Sequence edits to a nanobody against the C-terminal region of PrcB

The target is the C-terminal part of PrcB from Noviherbaspirillum humi, possibly a single domain of it.

Target sequence: MPSNSSFQASQSLSGTAPVQSLPFETLDRSSYSGVEQPLLTVVRDQNGWSDLWRVHTRLITPAPSQPSVDLARQMVIGVFAGTKPNGCHGIQVREITLDQGVMTVRYQEETPGPQSMCAQALTAPSHLITTAAFAGEVRFLKQP

Starting nanobody sequence: EVQLVESGGGLVQAGGSLRLSCVASGITLSDYITAWYRQPPGNERDWVATISKDNTAYADSVKGRFTVSRDNAKNTLYLQMNSLEPEDTATYYCWDGLENIWGQGTLVTVSS

Backbone model:
């Protein structure tokens, strides 16, 4: 469930919820990324964001404007599936949680079923999101 | 001239460890679009690990056994491989996605 921030409403010793779900927002979701290899990345500074955006958009003419991100207060997370044979593949961030000082980014790759009707063109699915800046460990977990 | 040069491969018994190095010249390695791949004999090149400035990501098959790191002063990417298995046998490549440049690879052979 992307952009889901639901968690237990009450945090106490007798009813403590173990995991906090964090909000995030989509910056860009594209089937035509210039990032042609699988990539899972966290970007915390402006030079990194500009480099990623330039590679991400290198196949699009004219280059689309880079979304503004306040990297003092936010960071960018990118998930890239790499090149796929048709338009039915996808990738997206589903949930971000923080537990015991470790942030986990849960993402899903969509794969077409055998009966899917798909555009017959190479694609490179991507999902770029922004979330609150976090200096600690970030892990990526692929969901079924 | 822009080059990535891997080293540190070799023959090792299962359960052993190796550390691979990738030295970049002519470019500064990207903090965000830099990764290790491997190509098992007779197979396609598979993603192994990505390093960002303070974070890493790993293929499920290597999590807990492999650690990617970098030394910015030496412009060098490392892959520490522990608890090696015969399935880890492959040529290992470093990749810089900013310039879309691959190294020549270093062969790792894990015997049972």
């Amino acid at each position: 469930m992307p952009s889901n921030s639901s968690f237990q409403a009450s945090q106490s010793l007798s009813g403590t919820a173990p995991v906090q779900s964090l909000p995030f927002e989509t910056l860009d979701r594209s089937s035509y990324s210039g990032v042609e290899q699988p990539l899972l990345t966290v970007v915390r500074d402006q030079n990194g964001w500009s480099d990623l955006w330039r590679v991400h958009t290198r196949l699009i003419t004219p280059a689309p404007s880079q979304p503004s991100v306040d990297l003092a207060r936010q960071m960018v997370i990118g998930v890239f599936a790499g090149t796929k044979p048709n338009g039915c593949h996808g990738i997206q961030v589903r949930e971000i949680t923080l537990d015991q000082g470790v942030m986990t980014v849960r993402y899903q790759e969509e794969t077409p079923g055998p009966q899917s009707m798909c555009a017959q063109a190479l694609t490179a699915p991507s999902h770029l999101i922004t979330t609150a800046a976090f200096a600690g460990e970030v892990r990526f977990l692929k969901q079924p | 001239e822009v080059q990535l040069v891997e080293s540190g491969g070799g023959l090792v018994q299962a359960g052993g460890s190796l550390r691979l190095s990738c030295v970049a010249s002519g470019i500064t390695l990207s903090d965000y679009i830099t990764a290790w791949y491997r190509q098992p004999p007779g197979n396609e090149r598979d993603w192994v690990a990505t390093i960002s400035k303070d974070n890493t990501a790993y293929a499920d098959s290597v999590k807990g056994r492999f650690t990617v790191s970098r030394d910015n002063a030496k412009n060098t990417l490392y892959l520490q491989m522990n608890s090696l298995e015969p399935e880890d046998t492959a040529t290992y490549y470093c990749w810089d996605g900013l310039e879309n440049i691959w190294g020549q690879g270093t062969l790792v052979t894990v015997s049972s």

Every structure and binding effect described here was computed, not measured in a laboratory.

The first design carried I33F, S52R and G97L, numbered sequentially along the nanobody chain. For this variant, predicted affinity for the target rose far above that of the starting design, so all three edits were carried forward. They sit in CDR1, CDR2 and CDR3 respectively. I33 had rested against the target's L39, L52 and V55; F33 met V43, G48 and L52 instead. S52 had made only slight contact, whereas R52 formed salt bridges with the target's D45 and D51. G97 had also contributed little, while L97 lay against V35, L39 and V55. The pose shifted and Y32 lost contacts with T41, V42 and V43. New charge pairing and greater nonpolar contact probably both helped, but the edits came together and cannot be ranked.

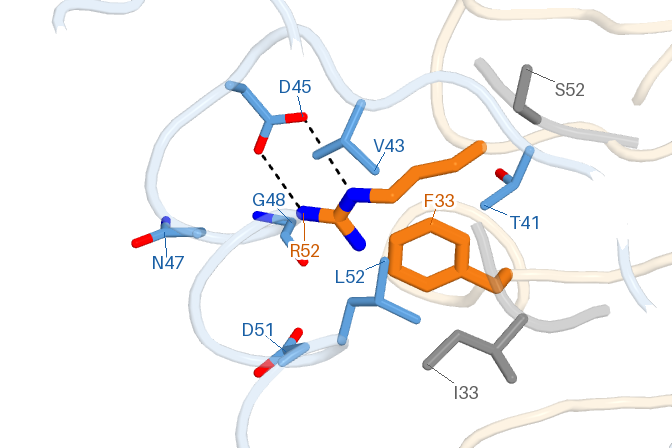
Close-up of I33F and S52R, with the old side chains in gray, the new ones in orange, and target residues T41, V43, D45, N47, G48, D51 and L52 in blue. Only one of the repeated predictions is pictured each time, with dashes for its possible hydrogen bonds; a bond that most other predictions lack is treated as absent in the text.

The next design combined T50V in CDR2 with L98I in CDR3. Introducing the pair was predicted to lower binding to the target, and the running best was kept. The side chain of T50 had hydrogen-bonded to the backbone of the target's L40 while resting against L39. V50 kept only the L39 contact. At position 98, isoleucine touched the target's D51 just as leucine had. Valine's side chain cannot hydrogen-bond, which may explain the drop, though the edits were not separated.

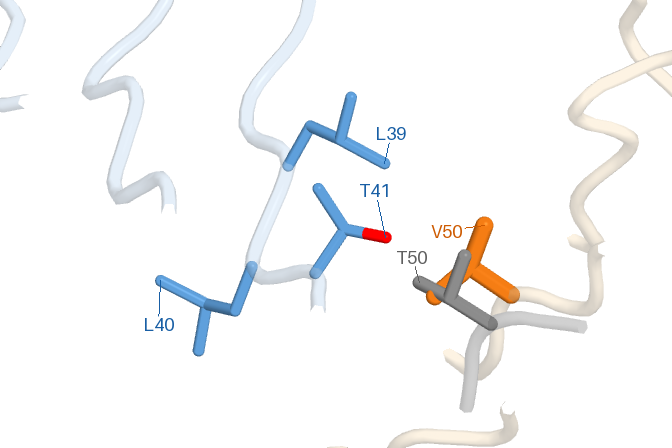
Close-up of T50V, with target residues L39, L40 and T41.

K53N, A59G and L98A were then made together. Their consequence for complex formation with the target was a predicted loss, and none was carried forward. In CDR2, K53 had formed a salt bridge with the target's D45, and N53 held no lasting contact. Also in CDR2, position 59 grazed the target's F140 before and after. In CDR3, L98 had rested against D51, and the shorter A98 did not keep that contact. Losing a positive charge opposite D45 is a plausible cause, but the loss at position 98 could matter as well.

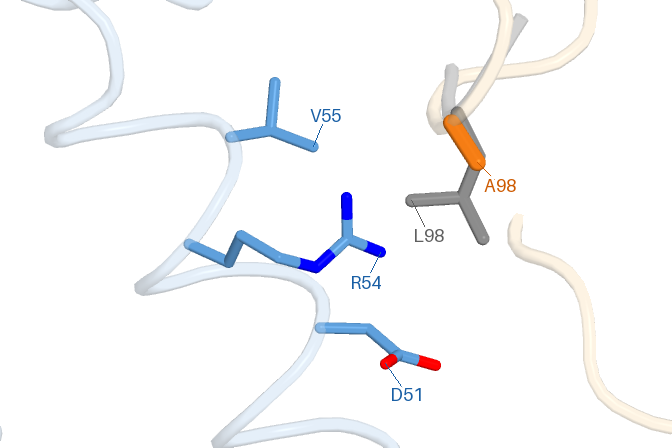
Close-up of L98A, with target residues D51, R54 and V55.

A single edit in CDR2, N55G, came next. On a quick pass it seemed to hurt binding badly, by prediction, and the running best stood. N55 had hydrogen-bonded to the target's R44 and lain against it; G55 made only passing contact. The neighboring D54 moved against R44, but R52 lost its contact with the target's G48. Glycine has no side chain with which to hydrogen-bond, a likely reason for the large drop.

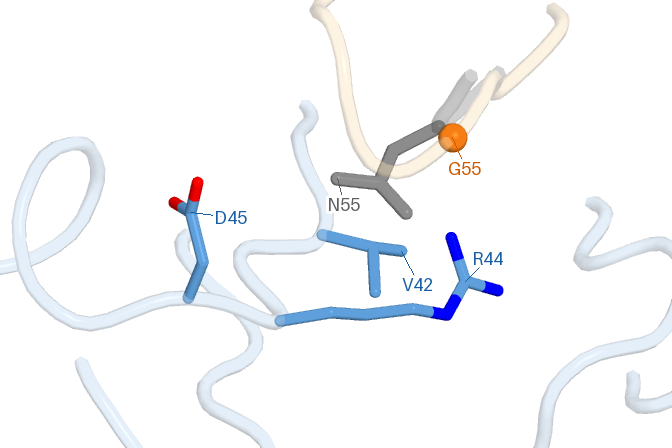
Close-up of N55G, with target residues V42, R44 and D45.

The following design held K53Q and A57L in CDR2 and W95T in CDR3. For this variant, predicted affinity for the target fell far below the running best, which was retained. In the running best, K53 paired with the target's D45, A57 sat against F140, and W95 covered Q37 and L39. The variant's placement on the target was too uncertain for its new contacts to be read, so the contacts cannot show which edit did the harm.

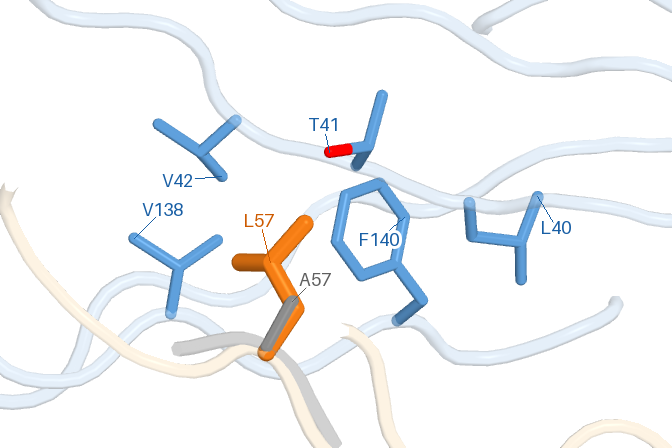
Close-up of A57L, with the variant laid onto the earlier design's pose and target residues L40, T41, V42, V138 and F140 shown.

F33I, R52V and N55Y were tried together, the first in CDR1 and the others in CDR2. Introducing them was predicted to lower binding to the target severely, and they were dropped. I33 kept the contact with the target's L52 but lost V43 and G48. V52 gave up both salt bridges, to D45 and D51. Y55 gained contact with V42 and V138 and stayed against R44, but no longer hydrogen-bonded to it. The loss of charge pairing probably contributed, although the share of each edit is unknown.

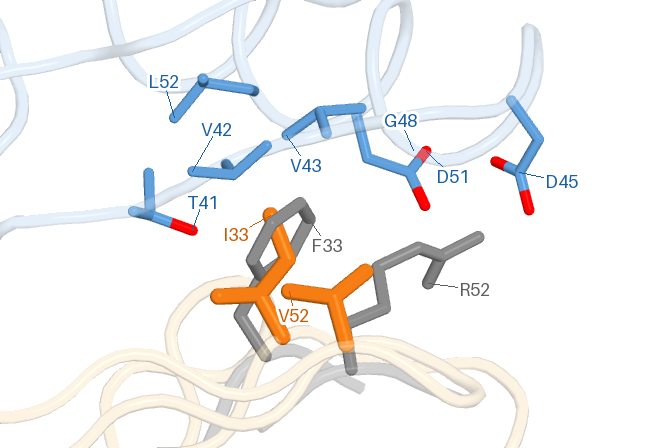
Close-up of F33I and R52V, with target residues T41, V42, V43, D45, G48, D51 and L52.

A59D was made alone, near the end of CDR2. Its consequence for complex formation with the target was a predicted gain, and D59 joined the running best. A59 had only grazed the target's F140; D59 came lightly near Y107 as well. Elsewhere, the framework residue W47 gained contact with the target's L39. These small changes do not clearly explain the improvement.

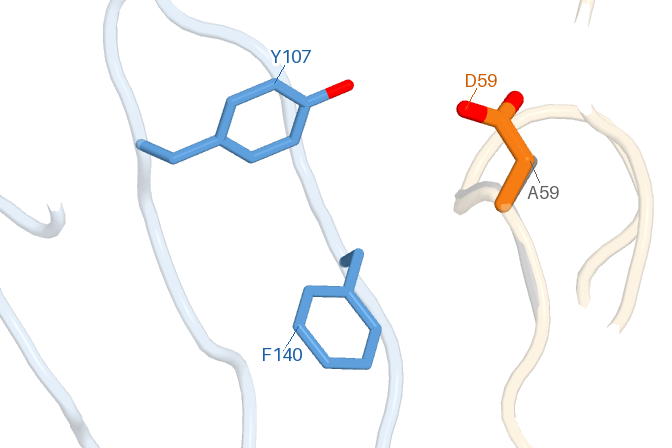
Close-up of A59D, with target residues Y107 and F140.

R52G in CDR2 was paired with L98I in CDR3. On a quick pass the pair seemed binding-neutral, by prediction, and the running best was left unchanged. G52 lost both salt bridges, and I98 touched the target's D51, R54 and V55 only lightly. K53 also came away from D45, and N55 lost its hydrogen bond to R44. Against these losses, Y32 in CDR1 hydrogen-bonded to D45 and lay against D45 and N47. Those new polar contacts may have offset what was lost.

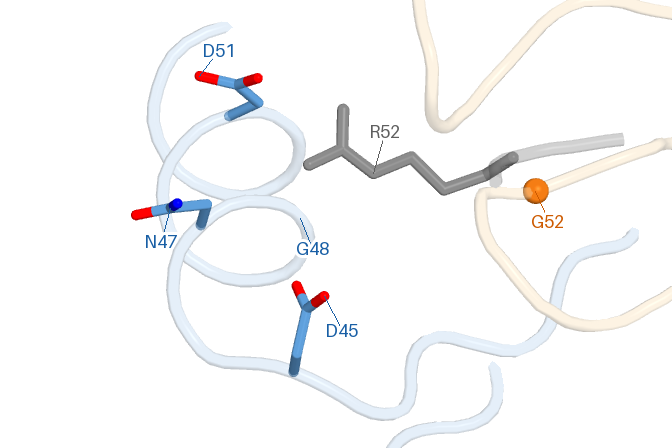
Close-up of R52G, with target residues D45, N47, G48 and D51.

Position 59 was edited again, now as D59I. For this variant, predicted affinity for the target fell relative to the running best, which kept its aspartate. I59 brushed only the target's F140, no longer approaching Y107, and L97 lost its contact with L39. Isoleucine is larger than alanine but has no charge, so bulk alone does not seem to be what this position rewards.

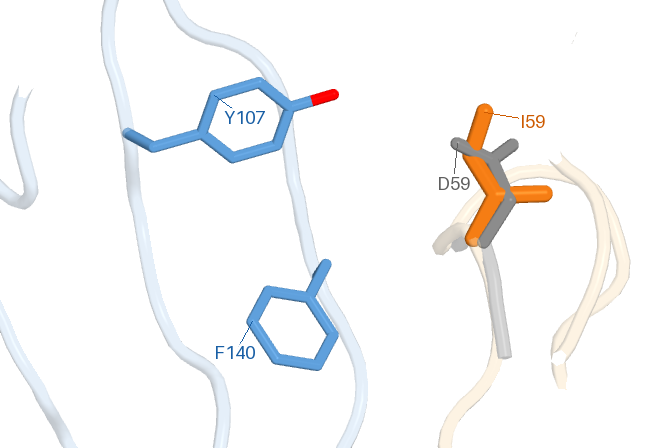
Close-up of D59I, with target residues Y107 and F140.

K53Y and T56I in CDR2 were joined by W95M in CDR3. Introducing all three was predicted to lower binding to the target by a large margin, and none was kept. Y53 still lay against the target's D45 but could not form the salt bridge. Position 56 stayed at the fringe, near V138, in both versions. M95 held its contact with Q37 and lost L39. Losing lysine's charge and tryptophan's broad aromatic surface may both have cost binding.

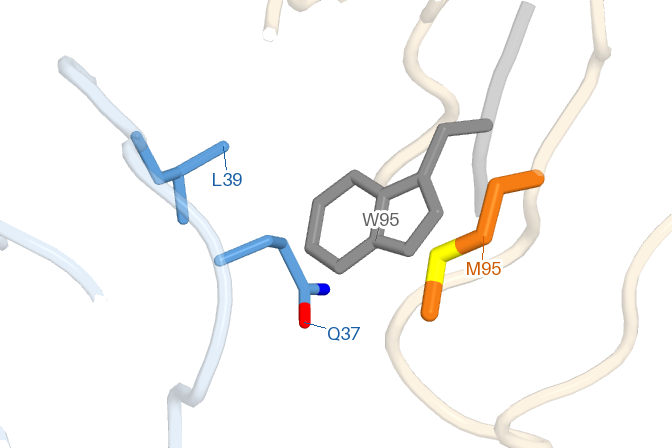
Close-up of W95M, with target residues Q37 and L39.

F33L in CDR1 was combined with N100T in CDR3. Their consequence for complex formation with the target was a large predicted loss, and the running best remained. L33 left V43, G48 and L52 and rested against the target's T41 instead. N100 had lightly touched E36 and Q37; T100 reached neither in any lasting way. L97 also gave up V35 and L39 while gaining L52. Leucine lacks phenylalanine's aromatic ring, which may be why it did not hold the same place.

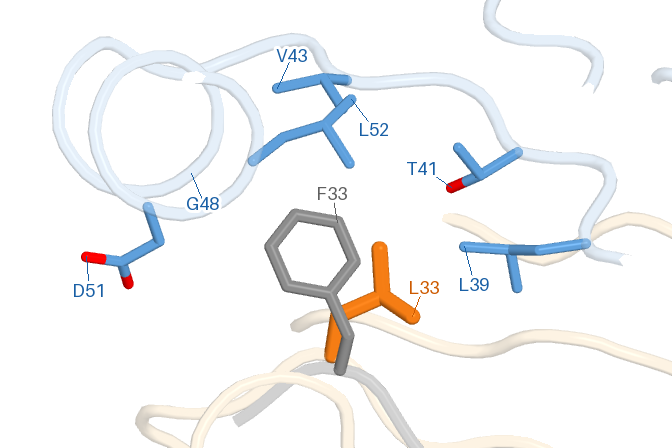
Close-up of F33L, with target residues L39, T41, V43, G48, D51 and L52.

The next design carried F33D, R52W and L98E, one edit in each CDR. On a quick pass the combination seemed to hurt binding badly, by prediction, and it was set aside. The running best had F33 against V43, G48 and L52, R52 paired with D45 and D51, and L98 against D51. The variant's pose was too unsure to give replacement contacts. Each edit either added negative charge or removed positive charge near the target's acidic D45 and D51, a likely source of repulsion.

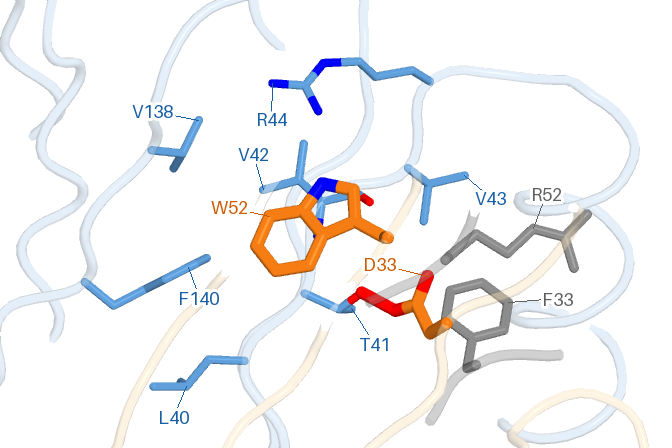
Close-up of R52W and F33D, with target residues L40, T41, V42, V43, R44, V138 and F140.

N100Q was a lone edit in CDR3. For this variant, predicted affinity for the target stayed about level with the running best, which kept N100. The longer Q100 hydrogen-bonded to the backbone of the target's G34 and E36 and lay against E36. Y37 gained contact with Q37, and L97 with L52, but F33 lost L52 and L97 lost L39. The new polar contacts may simply have balanced the lost nonpolar ones.

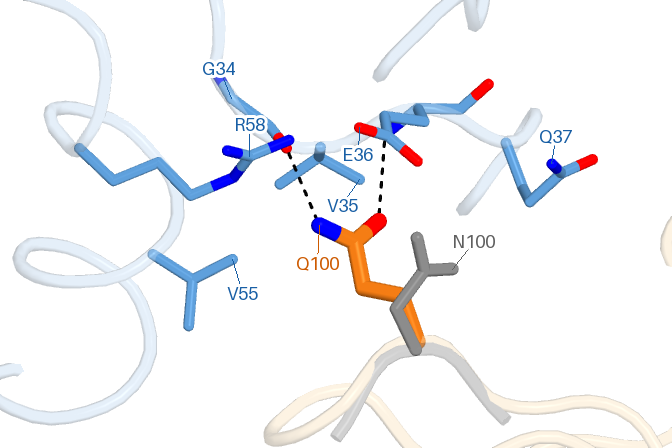
Close-up of N100Q, with target residues G34, V35, E36, Q37, V55 and R58.

L97K, also in CDR3, was made alone. Introducing it was predicted to lower binding to the target by a large margin, and L97 was retained. That leucine had rested against V35, L39 and V55, all nonpolar target residues. No dependable pose emerged for the variant, but a charged lysine is probably a poor match for such a surface.

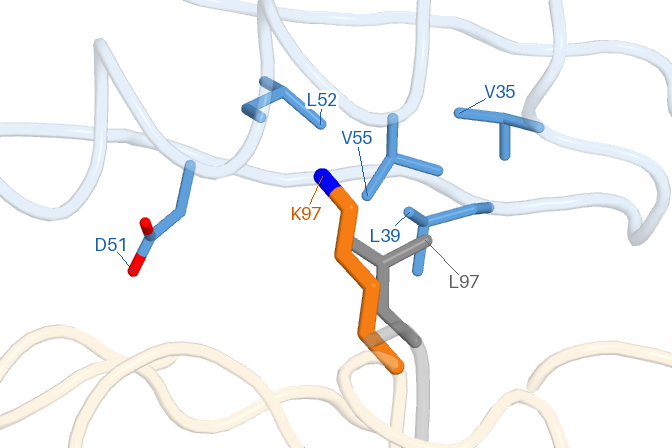
Close-up of L97K, with the variant laid onto the earlier design's pose and target residues V35, L39, D51, L52 and V55 shown.

Y32G in CDR1 was made with N55T in CDR2. Their consequence for complex formation with the target was a predicted gain, and both edits entered the running best. Position 32 had no lasting target contact before or after. T55 kept the hydrogen bond to the target's R44 and the contact with it, and added V42. R52 lost its salt bridge to D51. Threonine offers both a polar group and a methyl group, which may suit this spot, but the effect of Y32G was not isolated.

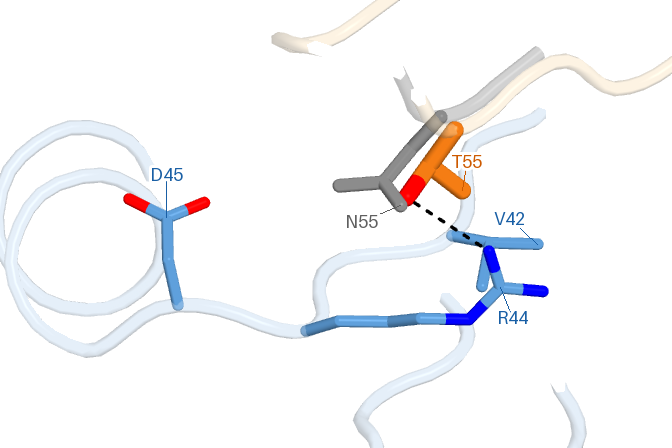
Close-up of N55T, with target residues V42, R44 and D45.

This last design was the best overall, predicted to bind far better than the starting nanobody. It carries Y32G, I33F, S52R, N55T, A59D and G97L.

Final nanobody sequence: EVQLVESGGGLVQAGGSLRLSCVASGITLSDGFTAWYRQPPGNERDWVATIRKDTTAYDDSVKGRFTVSRDNAKNTLYLQMNSLEPEDTATYYCWDLLENIWGQGTLVTVSS

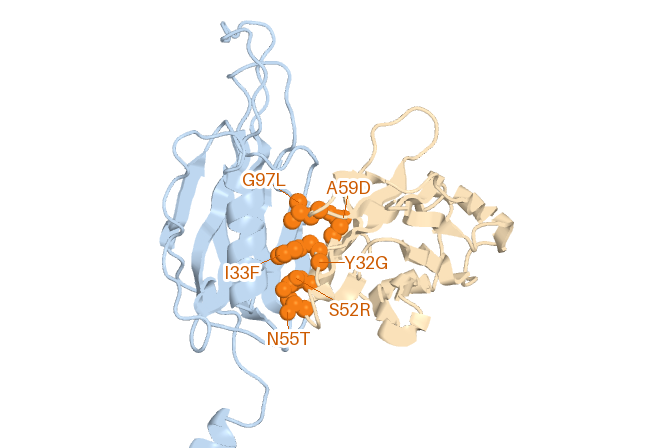
The whole final complex, with the target in pale blue, the binder in pale orange, and the side chains that differ from the start as orange spheres.

The predictions favor a binder that matches a nonpolar patch on this target while answering the charges beside it. Position 97 needs a nonpolar side chain such as leucine against V35, L39 and V55; lysine alone was very costly. Phenylalanine looks best at 33, since isoleucine, leucine and aspartate all appeared in much weaker designs, though always with other edits. Tryptophan at 95 has similar, equally indirect support. Position 55 calls for a compact polar residue that can hydrogen-bond to R44: asparagine and threonine served, and glycine failed badly by itself. Threonine at 50 and lysine at 53 also seem worth keeping, on evidence from combined edits. Arginine at 52 can pair with D45, yet its loss was once tolerated, so it is helpful rather than proven essential. Aspartate at 59 outscored both alanine and isoleucine in single edits, for reasons the contacts leave open. Leucine at 98 can probably give way to isoleucine, and asparagine at 100 to glutamine. What to avoid, on these predictions, is charge against the nonpolar patch, added negative charge near D45 and D51, and the loss of the side chain that meets R44.